# Side-Chain Recognition Between an Antibody Fv and a DUF4440 Protein

The target was a DUF4440 domain-containing protein from Bacteroidota: MKDQIMTNKQQIELVMTAFVKAGDNSDINLLDVVLHEDFRVTSNRFMGTSGVTVIDKKQYIANVRKGVFGGIPRKMKIESINYCESIANVTLRLESAENHFVSYNSLFLDFDNRWKLIHNLAVVNAK

The starting binder was an antibody Fv: VH: EVQLVQSGAEVKKPGSSVKVSCKASGGFFRVEGISWVRQAPGQGLEWMGGIIVLYGIANYAQKFQGRVTITADESTSTAYMELSSLRSEDTAVYYCARELVTALILDSWGQGTLVTVSS VL: NFMLTQPHSVSESPGKTVTISCTRSSGSFRNFYVYWYQQRPGSAPTTVIRRDNKRRSGVPDRFSGSIDSSSNSASLTISGLKTEDEADYYCQSADGSGTILVFGGGTKLTVL

Binder residues are marked HC (heavy chain) or LC (light chain), and unmarked residues belong to the target. Numbering is sequential along each chain.

The site was largely helical, with nonpolar L14, A18 and V33 lying among polar groups such as K21, N29 and D32. The N-terminal segment, loop residue D27 and strand residue R114 also took part.

Every structure and binding effect described here was computed by a predictive model, and none was measured. Each step was compared with the parent sequence, the best design up to that point.

## 1. LC Y33T

LC Y33, in CDR-L1, rested against the target loop at F111 and D112. Its replacement by threonine was strongly favored by the calculation and entered the parent sequence. LC T33 made no lasting target contact, so the gain may have come from removing a bulky ring that fitted poorly against this loop.

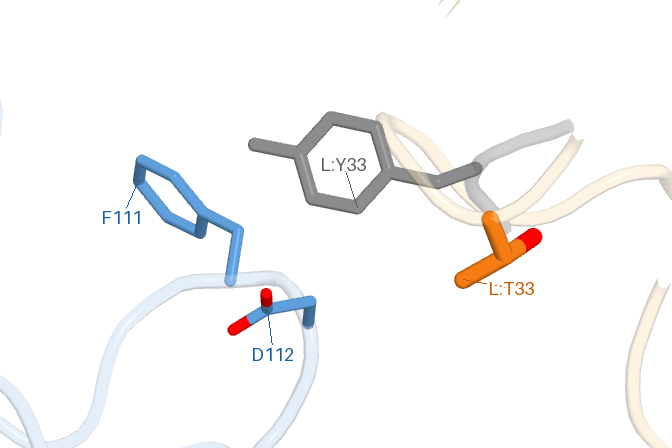
LC Y33T beside F111 and D112, with the old side chain in gray, the new one in orange and target residues in blue. These views use one predicted model apiece and draw its polar contacts as dashes; the text goes by what most predictions agree on, which may be fewer bonds.

## 2. HC G27Q and HC L104Q

Glutamine replaced both HC G27 in CDR-H1, which grazed N25, and HC L104 in CDR-H3, which lay against R114. The calculation strongly disfavored the pair, and it was dropped.

Each glutamine hydrogen-bonded to the existing partner, but contacts shifted elsewhere: some formed, while HC V31 left A18, HC L54 left L14 and HC L100 left N29. The new bonds may not have repaid the disturbed packing and the cost of desolvating two amides.

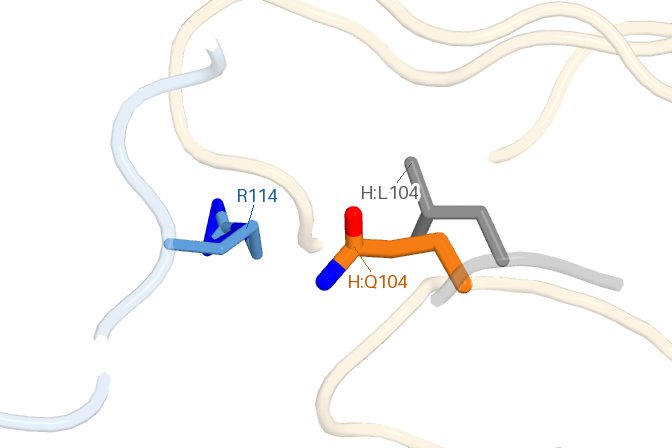
HC L104Q beside R114.

## 3. LC R30G

LC R30 in CDR-L1, which had no steady partner on the target, became glycine. The calculation was indifferent, and the parent sequence stood. Glycine made no contact either, suggesting that this side chain mattered little to recognition.

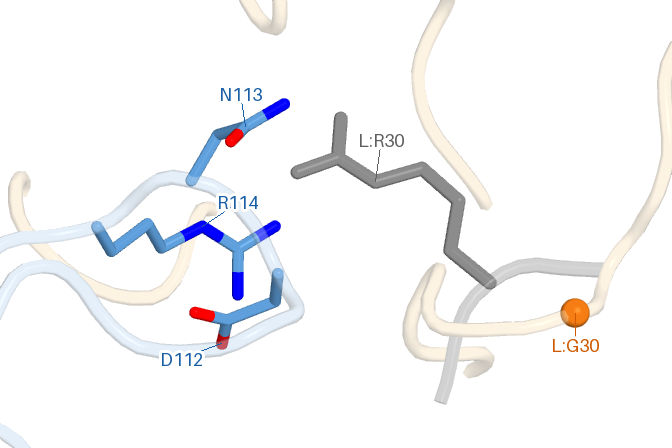
LC R30G with D112, N113 and R114.

## 4. HC F28D and HC T102I

HC F28 in CDR-H1, lying against K21, became aspartate, while HC T102 in CDR-H3, whose backbone hydrogen-bonded to R114, became isoleucine. The pair was neither favored nor disfavored and was not kept.

Aspartate stayed against K21. Isoleucine preserved the backbone bond and reached V15, V33, V34 and K116, while HC L54 lost L14. The mostly nonpolar recess evidently had room for a larger residue, although the added packing brought no net gain.

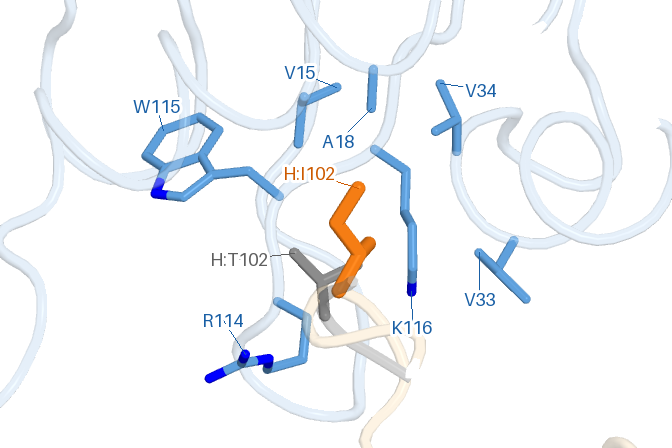
HC T102I among V15, A18, V33, V34, R114, W115 and K116.

## 5. HC N59R and HC T102A

HC N59 in CDR-H2 touched D3 and Q4 and hydrogen-bonded to the Q4 backbone. It became arginine, and HC T102, the backbone partner of R114, became alanine. The prediction hardly moved, so the parent sequence was retained.

Arginine found no stable partner, and alanine traded the R114 bond for contact with V33 and K116. Either the lost bonds were worth little, or the new packing and the loss of a repulsion between LC D95 and D3 offset them.

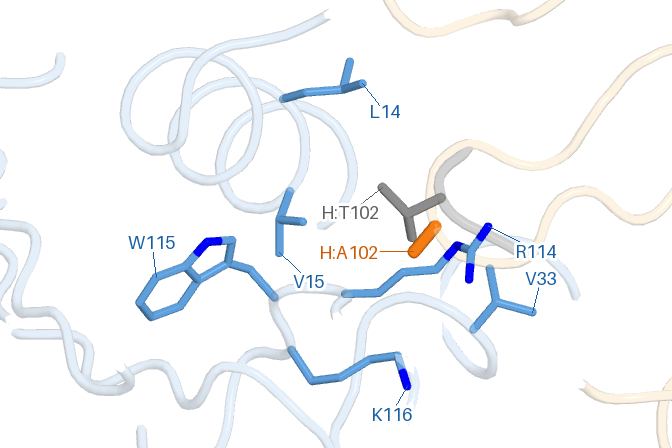
HC T102A among L14, V15, V33, R114, W115 and K116.

## 6. HC L54I and LC G98S

Isoleucine replaced HC L54 in CDR-H2, which rested on L14, and serine replaced LC G98 in CDR-L3, which only brushed R114. The calculation showed no preference, and neither edit was carried forward. Both new residues met those partners only marginally, suggesting that the leucine's packing on L14 was not essential.

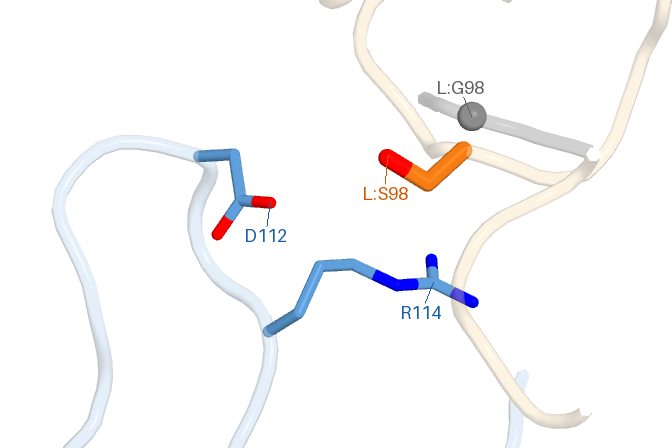
LC G98S near D112 and R114.

## 7. HC L100T and HC T102Y

In CDR-H3, HC L100 lay across N29, L30 and V33, and HC T102 held its backbone bond to R114. They became threonine and tyrosine, respectively. This combination was heavily disfavored and set aside.

The complex could not be modelled with confidence, so no new contacts could be assigned. Lost nonpolar packing and crowding by the tyrosine ring were both plausible causes.

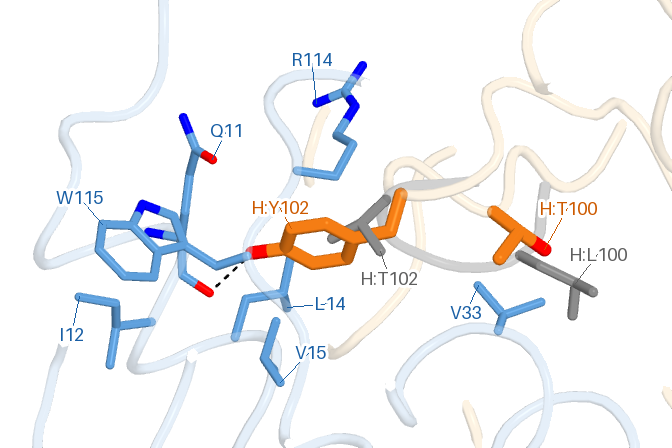
HC T102Y and HC L100T with Q11, I12, L14, V15, V33, R114 and W115.

## 8. HC I57F and HC N59G

In CDR-H2, HC I57, which contacted Q4 and M6, became phenylalanine, and HC N59, which engaged D3 and Q4, became glycine. The variant came out level with the parent sequence and did not replace it.

The ring kept both of isoleucine's partners and added Q10. Glycine gave up Q4 and scarcely reached D3, and LC D95 was no longer close to the like charge of D3. Gains and losses may have cancelled.

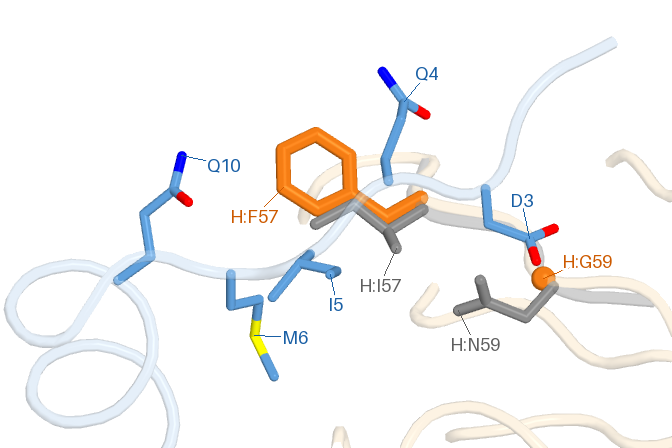
HC I57F and HC N59G along D3, Q4, I5, M6 and Q10.

## 9. HC T102Q and LC R56F

HC T102, bonded through its backbone to R114, became glutamine, and LC R56 in CDR-L2, which had no persistent target contact, became phenylalanine. The calculation favored the pair, and both edits joined the parent sequence.

Glutamine lay against Q11, V15, V33 and V34 and hydrogen-bonded to Q11 and the W115 backbone. Phenylalanine settled on N29, while HC V31 lost L14 and HC L104 lost R114. Glutamine probably suited the recess because its methylenes could pass the valines and deliver an amide to polar partners, although the phenylalanine may have shared in the gain.

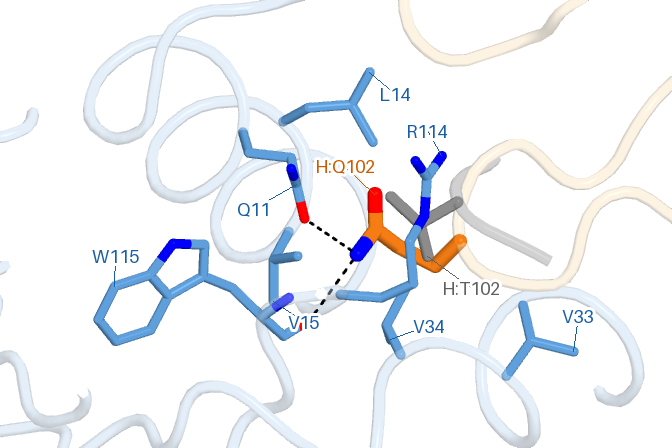
HC T102Q among Q11, L14, V15, V33, V34, R114 and W115.

## 10. HC L54M and LC F32H

Methionine replaced HC L54, the neighbor of L14, and histidine replaced LC F32, a CDR-L1 residue without a steady target partner. Together they were favored by the calculation and carried forward.

Methionine touched both E13 and L14, whereas histidine stayed off the target. A backbone hydrogen bond to R114 was gained at LC G98 and lost at HC V101. An unbranched chain may have followed the helix better than leucine or isoleucine, but an indirect effect of the histidine could not be excluded.

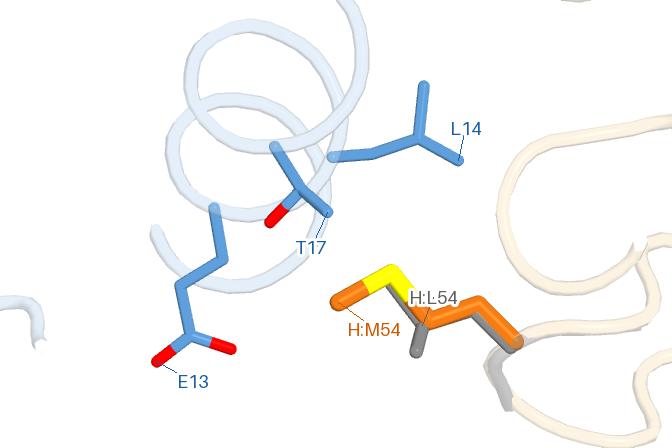
HC L54M beside E13, L14 and T17.

## 11. HC F28D

HC F28, still against K21, was changed to aspartate, this time alone. The edit was neutral in the calculation, and phenylalanine was retained. Aspartate touched K21 without forming a salt bridge, which suggested that this contact neither required a ring nor profited from an opposite charge.

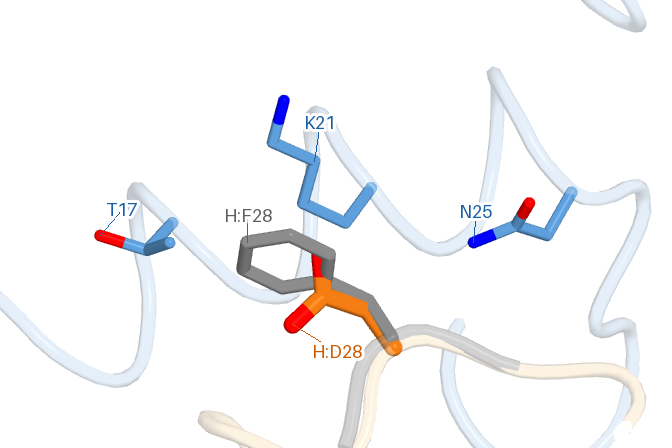
HC F28D near T17, K21 and N25.

## 12. HC R98W and HC L104I

HC R98 in CDR-H3 formed a salt bridge with D27, and HC L104 again rested on R114 in this parent sequence. Changing them to tryptophan and isoleucine, respectively, was strongly disfavored, and both edits were discarded.

Isoleucine kept the R114 contact, but tryptophan found no partner and HC L100 lost L30. The broken salt bridge was the likeliest cause, though it was not tested alone. Separation of the like charges on HC E32 and D27 did not compensate.

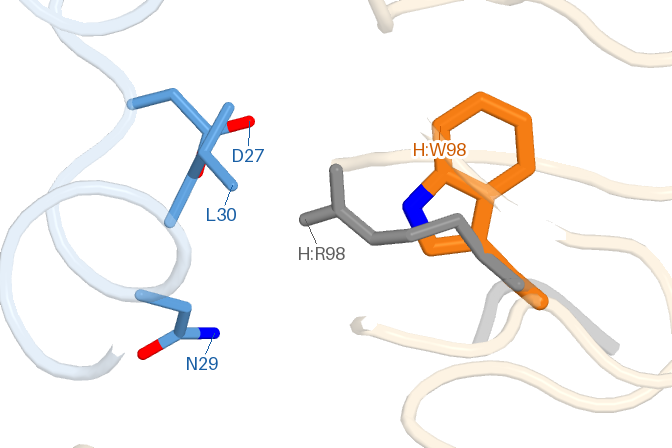
HC R98W with D27, N29 and L30.

## 13. HC F28L and HC L100I

HC F28, on K21, became leucine, and HC L100, on N29, L30 and V33, became isoleucine. The calculation disfavored this variant by a wide margin, leaving the parent sequence in place.

Both residues kept their partners, and leucine added N25, yet HC Q102 lost its hydrogen bond to Q11 and its packing with Q11 and V33. Branching next to the backbone at HC 100 may have shifted CDR-H3, a reading consistent with threonine in step 7, although both cases involved a second edit.

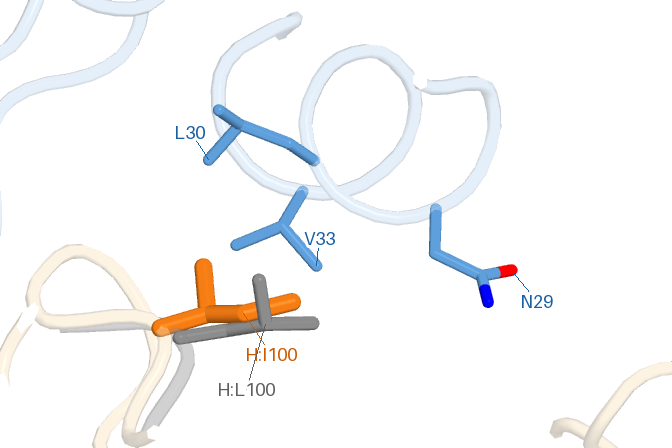
HC L100I against N29, L30 and V33.

## 14. HC F28T and HC I52A

Threonine replaced HC F28 at K21, and alanine replaced HC I52, a CDR-H2 residue touching M6. The pair was disfavored and not adopted.

Threonine reached K21, N25 and L30, and the HC G27 backbone gained a bond to N25, but alanine lost M6. Since HC 28 had tolerated aspartate, the shortened side chain at HC 52 seemed the more probable liability.

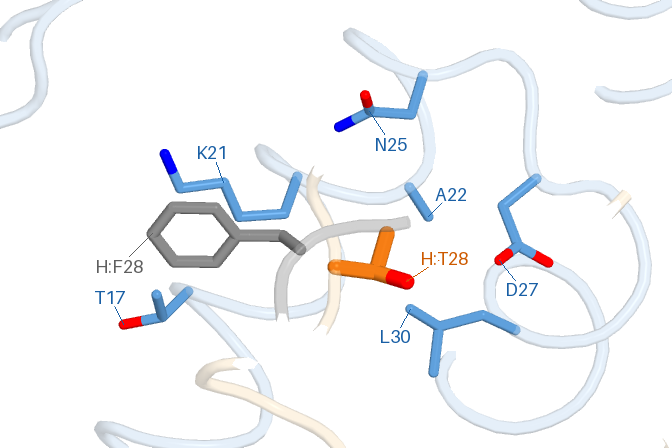
HC F28T with T17, K21, A22, N25, D27 and L30.

## 15. HC G27N and HC V31W

In CDR-H1, HC G27, at the edge of N25, became asparagine, and HC V31, seated on T17 and A18, became tryptophan. The calculation disfavored the result, and the parent sequence stayed.

Asparagine lay against N25 and bonded to it through the binder backbone, while tryptophan extended to K21. Among other shifts, HC F28 lost K21 and HC Q102 lost R114. The indole may have displaced its neighbors, or the loop may have needed glycine's flexibility.

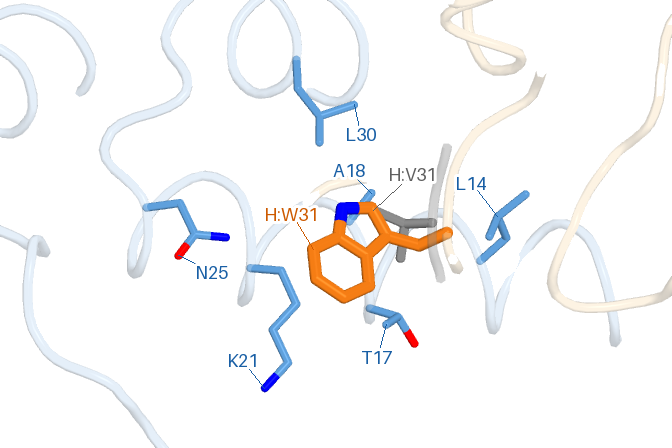
HC V31W with L14, T17, A18, K21, N25 and L30.

## The resulting design and its site

The best design carried HC L54M, HC T102Q, LC F32H, LC Y33T and LC R56F, and the calculation strongly favored it over the start, with a confidently predicted interface.

Its sequence was: VH: EVQLVQSGAEVKKPGSSVKVSCKASGGFFRVEGISWVRQAPGQGLEWMGGIIVMYGIANYAQKFQGRVTITADESTSTAYMELSSLRSEDTAVYYCARELVQALILDSWGQGTLVTVSS VL: NFMLTQPHSVSESPGKTVTISCTRSSGSFRNHTVYWYQQRPGSAPTTVIRRDNKRFSGVPDRFSGSIDSSSNSASLTISGLKTEDEADYYCQSADGSGTILVFGGGTKLTVL

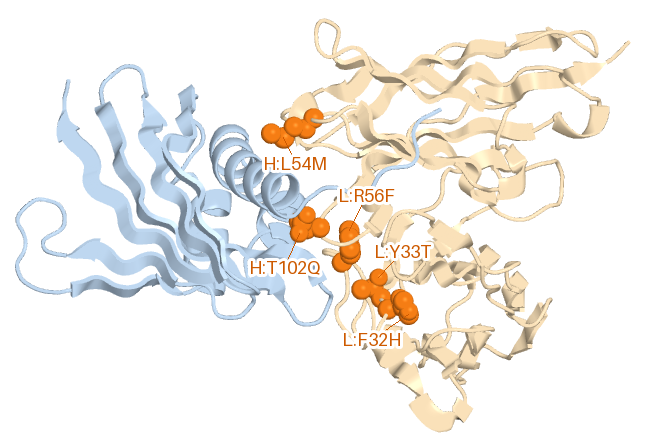
The whole final complex, with the target in pale blue, the binder in pale orange and side chains that differ from the start as orange spheres.

The predictions favored an interface centered on CDR-H3: arginine at HC 98 opposite D27, leucine at HC 100 across N29, L30 and V33, and glutamine at HC 102 reaching past the valines to Q11 and the W115 backbone. CDR-H2 supplied nonpolar side chains at HC 52, 54 and 57 for M6 and L14, with HC Y55 hydrogen-bonding to E13 and the Q10 backbone. LC R50 paired with D32 and LC F56 covered N29, while the small threonine was much preferred to tyrosine at LC 33.

HC 28, HC 59 and LC 30 tolerated some change. The features to avoid, each seen only in disfavored pairs, were loss of the D27 salt bridge, β-branching at HC 100, truncation of HC 52, large rings at HC 31 or HC 102, and amide side chains at HC 27 or HC 104. Added contacts at the rim did not improve predicted binding when the existing packing was disturbed.